Interviewer: What surface of the target does this antibody Fv cover?

Designer: It covers a helix, the short loop after it and a neighbouring loop on the C-terminal part of a transcriptional regulatory protein from Actinomycetota. Every structure and outcome here is a computed view of that interface, with no laboratory measurement behind it.

Interviewer: The target sequence is: MQHVGPLAIDRRTRQVHLAGDAVALTPKEFDLLAYLPTDAGAVYSRQQILDEVWDPHFFGPTKTLDAHIAALRRKLGDTAWIATVRGVGFRLVDPTAETPTSPAADRPGAVPR

The starting Fv is: VH: QVQLQESGPGLVKPSETLSLTCTVSGFSIKNKSVHWVRQAPGKGLEWLGVIQGEGWTHYNTPFTSRLTISVDTSKNQFSLKLSSVTAADTAVYYCAREDKTALAHWGQGTLVTVSS VL: EIVLTQSPDFQSVTPKEKVTITCRASQSVYKYLHWYQQKPDQSPKLLIKHASNLESGIPSRFSGSGSGTDFTLTINSLEAEDAATYYCQQGNTGVFTFGQGTKLEIK

Here is the predicted structure of the unmutated complex.
């Protein structure tokens, strides 16, 4: 069982809870959500995500990834759960955590703390 | 209190660009998704697209070449532009805020007529 | 694209009767199926979210059920103000779709 703030991801049962409430995901949405916190706070490129969640030889349109990211954001109820780091990729973020006042946080292309 | 309000010209000439604004209040624009939905007279609801955060967008397939949805966070405004309009684009246009996949809050809608 | 098919398209109903409207999805939408009411010249109004959760301020005579592909909106003891068009909507994917609508009229 992995926790990212109130988000609980159980890889054994393939269940996700947000603040105790079950979140129903498709198999691919679960794989995507479970991949993003592999290294807590890390940013993963579109190609890393496609390789690890879909197939190392997946060269299909990145719109498939975008559709799954959009669906996850909707099902989690706050789009800030999955941050876009422009020019780099995506990161799972606990948006309920107190935000540091660091001047580098949340700049485009920066790896947020 | 969540509020959304559509505005724009009620009449647009064929082949021109339809341009609408949705002004919002009562929620953080960065944390929620806003959708555009239209309804032709006497017809059902048609989903056009969504914008998340400060600019990520996804459009319904028939509109990908003509539709642009954007946001201006300093004005709490979302915009819709639909290029090369025809009479088939005559509809009431709504903006709506999503809450966990449901469209819980709707603007009042604005009628756009495409006519010479 | 996920297609939602409502049944019936139209129904003329008597007050105090029980009304059932169905929505069938072309593939599973899990619980991400929502119901809206729209009266003439008004915006759609969310009635039920996530198949069965009654939205705040909606009368308890409205209920929803189902999961996966088959969903039902029920109005127990219809009232005159319930004359409207009803839509289902799925939000399971990044592309939202609506059913074609069901118009209810009072006899």
């Amino acid at each position: 069982m992995q926790h990212v703030g109130p988000l609980a991801i159980d890889r054994r049962t393939r269940q996700v809870h947000l603040a105790g409430d079950a979140v129903a995901l498709t198999p691919k949405e679960f794989d995507l959500l479970a991949y993003l916190p592999t290294d807590a706070g890390a940013v993963y490129s579109r190609q890393q995500i496609l390789d690890e969640v879909w197939d190392p030889h997946f060269f299909g349109p990145t719109k498939t990834l975008d559709a799954h990211i959009a669906a996850l954001r909707r099902k989690l109820g706050d789009t800030a759960w999955i941050a876009t780091v422009r020019g780099v990729g995506f990161r799972l973020v606990d948006p309920t955590a107190e935000t540091p006042t660091s001047p580098a946080a949340d700049r485009p292309g920066a790896v947020p703390r | 209190q969540v509020q959304l309000q559509e505005s724009g010209p009620g009449l647009v000439k064929p082949s021109e660009t339809l341009s609408l604004t949705c002004t919002v209040s009562g929620f953080s624009i960065k944390n929620k998704s806003v959708h555009w939905v239209r309804q032709a007279p006497g017809k059902g609801l048609e989903w056009l697209g969504v914008i998340q955060g400060e600019g990520w967008t996804h459009y319904n397939t028939p509109f990908t070449s003509r539709l642009t949805i954007s946001v201006d966070t300093s004005k709490n405004q979302f915009s819709l532009k639909l290029s090369s309009v025809t009479a088939a684009d005559t509809a009431v246009y709504y903006c709506a805020r999503e809450d966990k996949t449901a469209l819980a809050h709707w603007g009042q809608g604005t009628l756009v007529t495409v006519s010479s | 694209e996920i297609v939602l098919t409502q049944s019936p398209d139209f129904q003329s109903v008597t007050p105090k009767e029980k009304v059932t409207i169905t929505c069938r999805a072309s593939q599973s939408v899990y619980k991400y199926l929502h119901w809206y009411q729209q009266k003439p010249d008004q915006s759609p109004k969310l009635l039920i979210k996530h198949a069965s959760n009654l939205e705040s301020g909606i009368p308890s005579r409205f209920s929803g059920s189902g999961s996966g592909t088959d969903f039902t909106l029920t109005i127990n003891s219809l009232e005159a103000e319930d004359a409207a068009t009803y839509y289902c909507q799925q939000g399971n994917t990044g592309v939202f779709t609506f059913g074609q609508g069901t118009k209810l009229e009072i006899k």

How do they meet?

Designer: Numbering runs sequentially along each chain; antibody residues carry VH or VL, and the rest are the target's. On the helix, VH Q52 and VH W56 rest against A70, VH E98 forms a salt bridge with R74, and VL N92 hydrogen-bonds to K75. The first VH loop follows G77 to T79, while the first VL loop covers A22 to T26.

Interviewer: With that as the current lead, what about VH N31Y plus VH E98A?

Designer: Predicted binding is sharply reduced. In the lead, VH N31 lies against D78 and hydrogen-bonds to T79, while VH E98 pairs with R74. The mutant has no reliable placement. Losing the charge pair or crowding the loop with a ring could each be responsible.

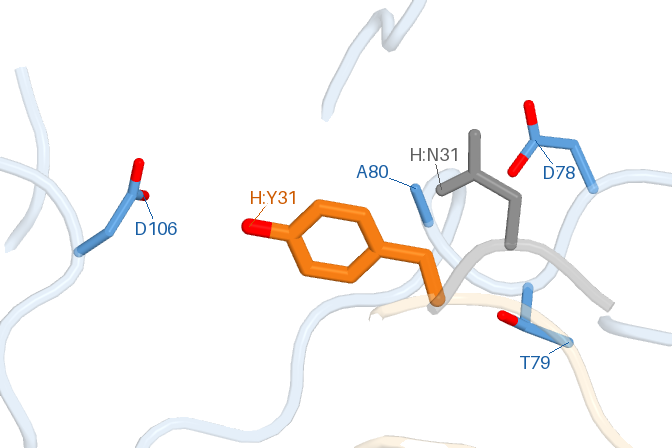
VH N31Y is overlaid on the lead's pose near D78, T79 and A80, with the old side chain gray, the new one orange and target residues blue. Dashes in these pictures mark polar contacts in a single prediction; the discussion ignores those that don't recur across predictions.

Interviewer: How do VH T101Q and VL G94D fare together?

Designer: The calculation strongly disfavors them. VH T101 normally sits against K75, and the VL G94 backbone bonds to R74. No dependable pose emerges, so I can only suggest that the larger polar side chains fit poorly here.

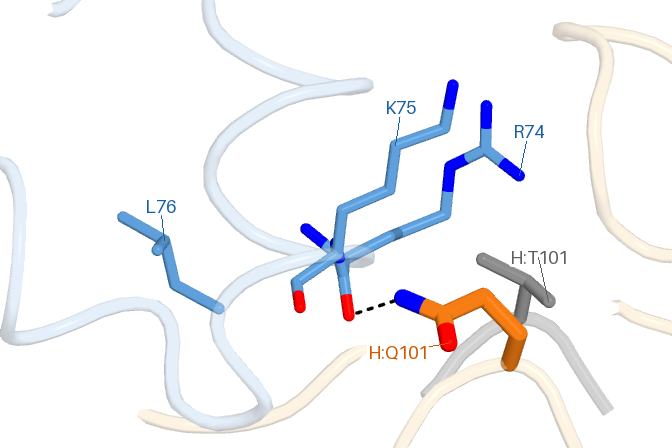
VH T101Q is shown with R74, K75 and L76.

Interviewer: And VH T101V alone?

Designer: It is expected to hurt. Valine keeps the K75 contact and adds R74, so contacts alone don't explain it. Since the two side chains are similar in size, threonine's hydroxyl may better suit these charged surroundings.

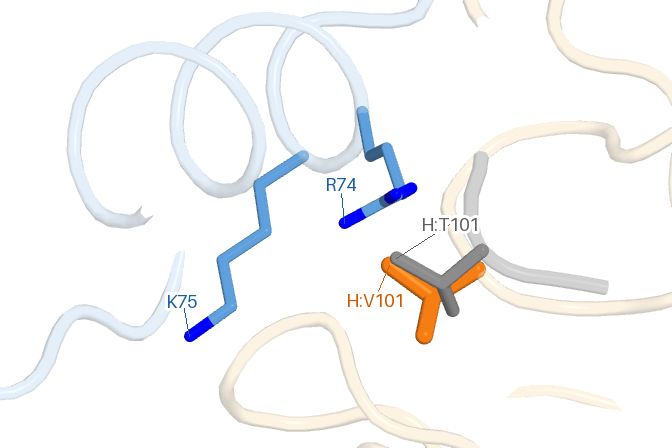
VH T101V appears beside R74 and K75.

Interviewer: What happens with VH Q52D and VH W56Y?

Designer: Predicted binding is essentially unchanged. The glutamine bonds to the A70 backbone and touches A70, R73 and T79; aspartate trades that for a salt bridge with R73. Tyrosine gives up tryptophan's A70 contact and grazes R73. The pose shifts, and VH G53 gains a bond to T79 as VH K30 and VH K32 lose their bonds to the target. Gains may offset losses, and the lead stays.

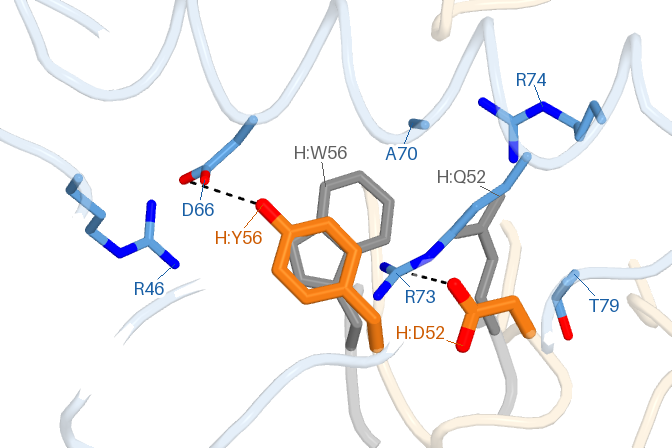
VH Q52D and VH W56Y are drawn with D66, A70, R73, R74 and T79.

Interviewer: What about VH E98A with VL N92F?

Designer: That is expected to hurt badly. Alanine cannot form the R74 salt bridge, phenylalanine cannot reproduce asparagine's side-chain bond to K75, and the complex becomes uncertain. Both basic residues probably want polar partners, though neither mutation is isolated.

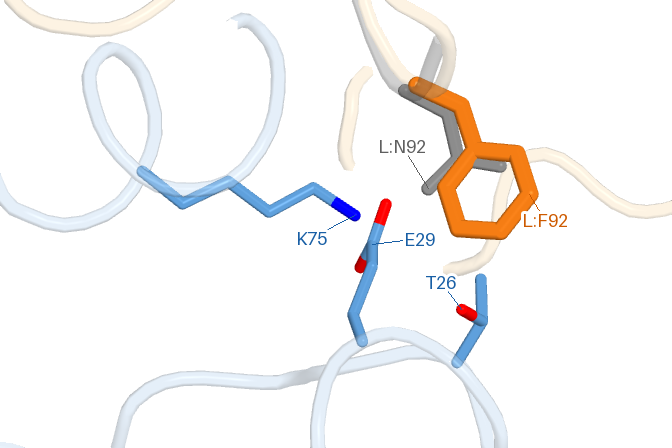
VL N92F is superimposed on the lead's pose near T26, E29 and K75.

Interviewer: And VH S33D?

Designer: Predicted binding is greatly reduced. The serine only brushes T79, yet with aspartate there is no trustworthy pose. A lightly contacting position may still lack the room or water access that a charged group needs.

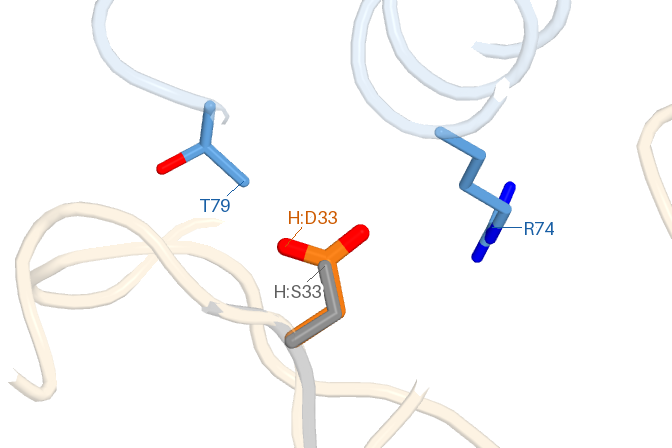
VH S33D is laid onto the lead's pose beside R74 and T79.

Interviewer: How does VH W56Q with VL Y32N compare?

Designer: The calculation disfavors it. Glutamine loses the A70 packing and only skims D66 and R73. Asparagine keeps tyrosine's bond to the A24 backbone but not its packing against A24 and K75. Neighbouring contacts rearrange too, but lost aromatic surface is a plausible cause.

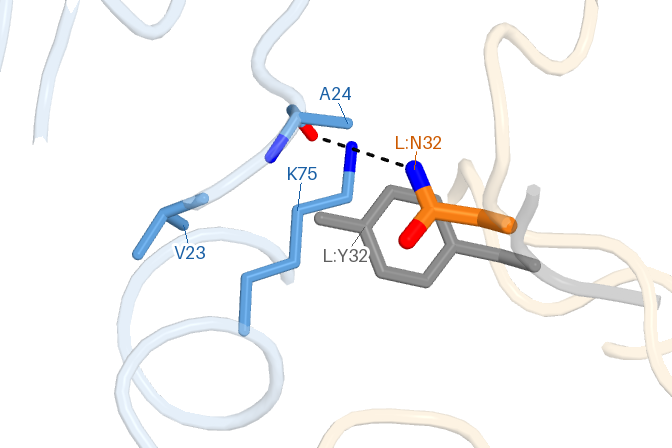
VL Y32N is shown with V23, A24 and K75.

Interviewer: What about VH S33R with VL F96M?

Designer: This mutant is heavily disfavored by the calculation. The original serine and phenylalanine lightly touch T79 and R74 respectively, and their replacements cannot be placed with confidence. Arginine might crowd an already positive patch, though methionine could contribute.

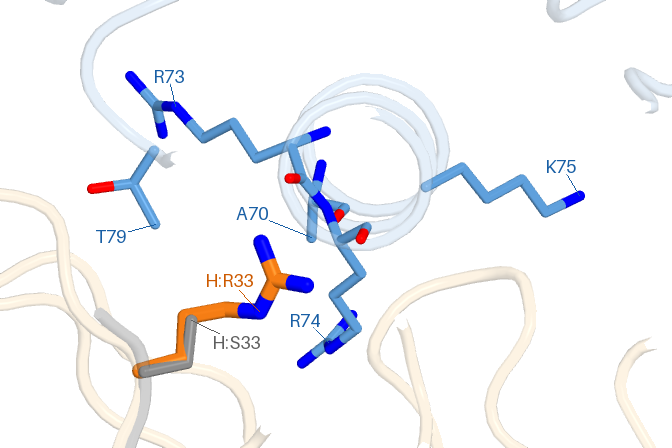
VH S33R is overlaid on the lead's pose among A70, R73, R74, K75 and T79.

Interviewer: And VL G94T?

Designer: Predicted binding is improved, making this the current lead. Glycine's backbone bond to R74 gives way to glancing contacts with A67 and R74, which hardly explains the gain. Threonine may restrain a flexible loop.

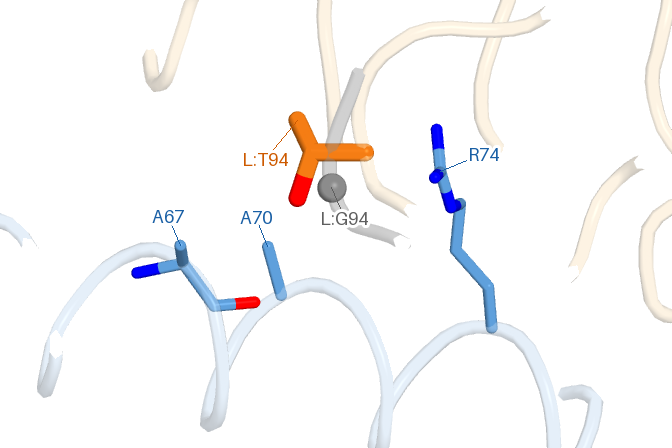
VL G94T appears with A67, A70 and R74.

Interviewer: On that background, what do VH K100T and VL Y32W do?

Designer: They are expected to help, and both enter the current lead. Threonine contacts K75 where lysine lay along L76 and G77. Tryptophan keeps tyrosine's A24 backbone bond and its packing against A24 and K75, and also reaches V23. The VL N92 backbone regains a bond to K75. The broader ring plausibly covers this nonpolar patch better, but the credit belongs to the pair.

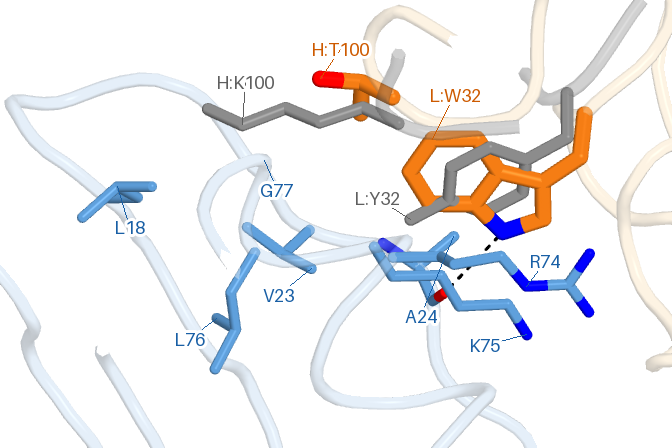
VL Y32W and VH K100T are drawn with V23, A24, K75, L76 and G77.

Interviewer: How about VH Q52A with VH E54K?

Designer: Predicted binding is much reduced. Alanine loses glutamine's hold on A70, R73 and T79. Lysine, replacing a glutamate with no stable contact, merely grazes V111. VH N31 also leaves D78, and new contacts from VH T100 and VL T94 apparently cannot compensate.

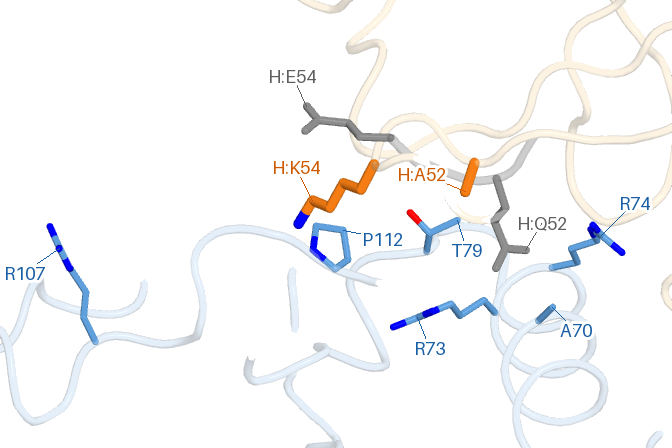
VH Q52A and VH E54K are shown with A70, R73, R74, T79 and R107.

Interviewer: And VL Y30Q with VL N92L?

Designer: They are expected to hurt severely. In the lead, the tyrosine spans A24, L25 and T26, and the asparagine bonds to K75. The mutant finds no convincing pose, perhaps because it removes both a flat packing surface and a polar partner.

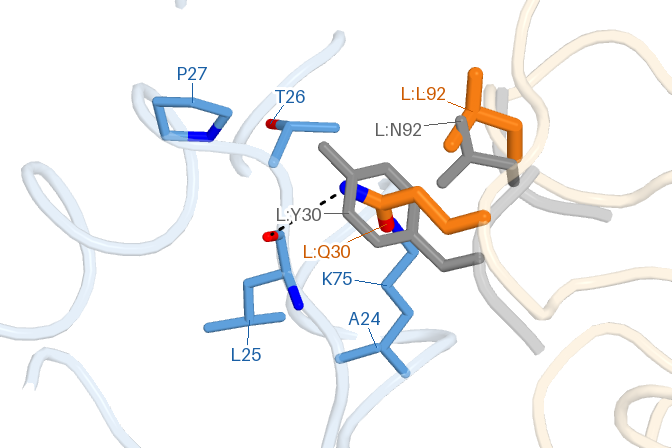
VL Y30Q and VL N92L appear with A24, L25, T26, P27 and K75.

Interviewer: What does VH E54T do?

Designer: It is disfavored by the calculation. Threonine gains packing against R73 where glutamate has no persistent contact, so the contacts don't account for this. The negative charge may offer longer-range attraction to the target's arginines.

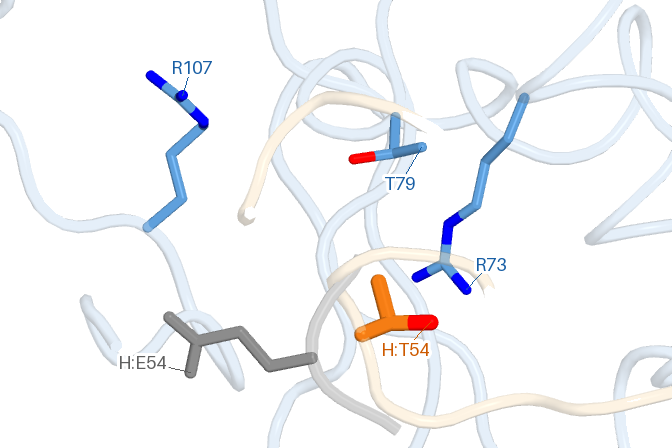
VH E54T is drawn near R73, T79 and R107.

Interviewer: What about VH T100K with VL V95P?

Designer: The calculation favors the pair, which becomes the current lead. The restored lysine rests on G77 instead of threonine's K75. Neither valine nor proline steadily touches the target, though proline may stiffen its loop. VH W56 gains A67, while VL T94 and VL F96 lose contacts they have with R74 in the preceding lead. The two mutations' effects can't be separated.

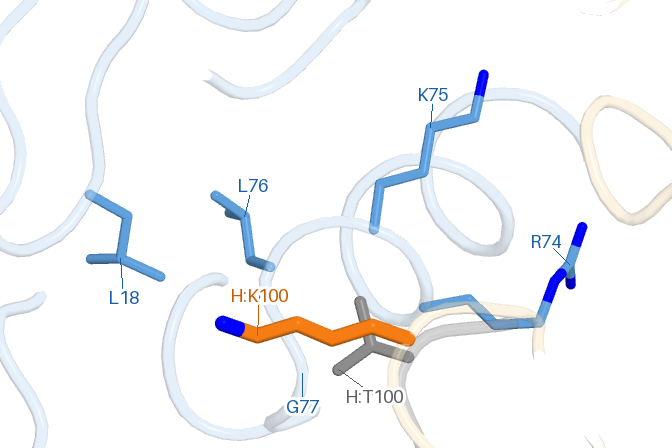
VH T100K is shown with L18, R74, K75, L76 and G77.

Interviewer: How do VH Q52M and VL W32I fare?

Designer: Predicted binding is steeply reduced. Methionine keeps glutamine's packing and adds R74, but loses the A70 backbone bond. Isoleucine retains only K75, giving up V23 and A24, including the backbone bond there. Other contacts shuffle, but the added packing seems a poor substitute for those anchors.

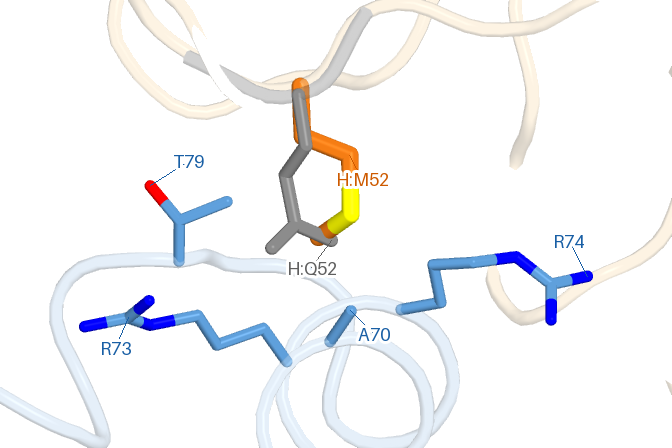
VH Q52M appears among A70, R73, R74 and T79.

Interviewer: And VH K100R?

Designer: The calculation is indifferent, so lysine stays. Arginine keeps G77, adds L76 and bonds to the K75 backbone. The cost of ordering a long side chain may cancel those additions.

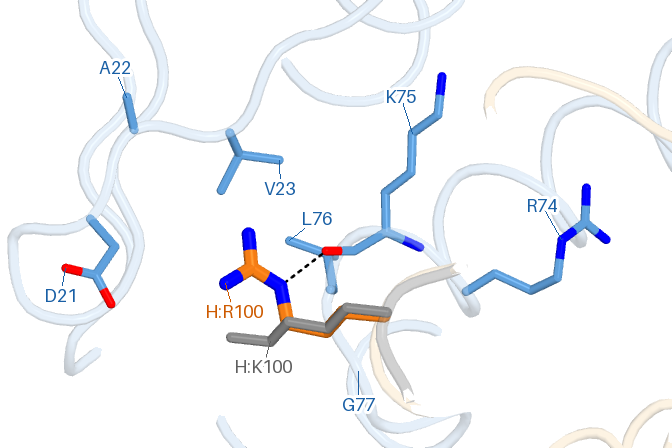
VH K100R is drawn with K75, L76, G77 and nearby target residues.

Interviewer: What happens with VH S33G?

Designer: Predicted binding is about unchanged, and serine stays. Its faint touch on R74 in this lead disappears. VH Q52 moves its contacts from R73 and T79 toward R74, and VH N31 loses a bond to D78. Considering the aspartate and arginine mutants, being small and uncharged may matter more than having a hydroxyl.

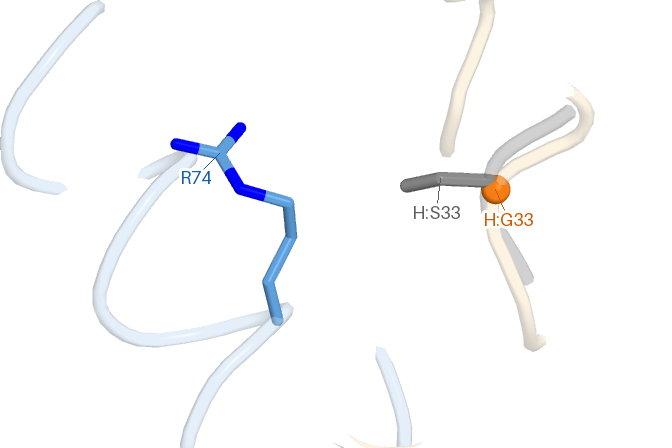
VH S33G is shown beside R74.

Interviewer: And VH Q52S?

Designer: It is strongly disfavored by the calculation. Serine keeps none of glutamine's contacts with A70, R73 and T79, while VH K30 loses its T79 bond and VH N31 loses D78. Serine is probably too short to bridge the gap, whereas the earlier aspartate could compensate through its charge.

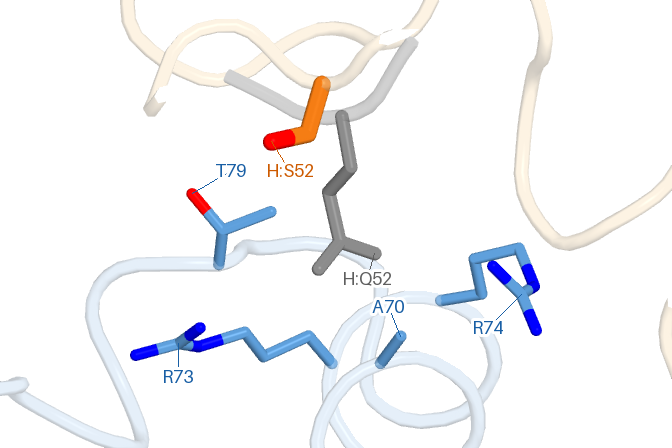
VH Q52S appears with A70, R73, R74 and T79.

Interviewer: Which design ranks highest overall?

Designer: The one carrying VL Y32W, VL G94T and VL V95P, with VH as it starts. Its predicted binding is greatly improved over the starting Fv, and its interface is confidently modelled.

Its sequence is: VH: QVQLQESGPGLVKPSETLSLTCTVSGFSIKNKSVHWVRQAPGKGLEWLGVIQGEGWTHYNTPFTSRLTISVDTSKNQFSLKLSSVTAADTAVYYCAREDKTALAHWGQGTLVTVSS VL: EIVLTQSPDFQSVTPKEKVTITCRASQSVYKWLHWYQQKPDQSPKLLIKHASNLESGIPSRFSGSGSGTDFTLTINSLEAEDAATYYCQQGNTTPFTFGQGTKLEIK

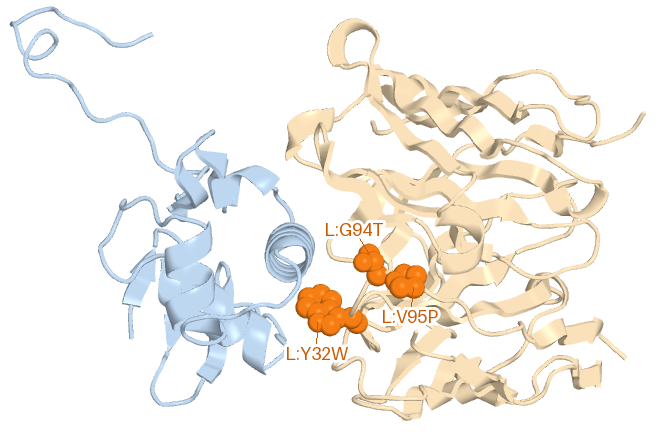
The whole final complex shows the target in pale blue and the binder in pale orange, with side chains that differ from the start as orange spheres.

Interviewer: What does this target want from a binder?

Designer: Along the helix, the predictions favor polar partners with the right reach: glutamine at VH 52 for the A70 backbone, glutamate at VH 98 for R74, and asparagine at VL 92 for K75. VH N31 holds D78 and T79. They also favor aromatic cover from V23 to T26, through VL Y30 and VL W32, whose ring both packs and donates a hydrogen bond. Apart from VH 52, those preferences rest on paired mutations.

Around that core, the predictions favor threonine at VL 94 and VH 101, glutamate at VH 54, and proline at VL 95 alongside lysine or arginine at VH 100. An aromatic at VH 56 and serine or glycine at VH 33 also appear suitable. They argue against charge or bulk at VH 33, short neutral side chains at VH 52, and trading hydrogen-bonding groups for purely hydrophobic ones.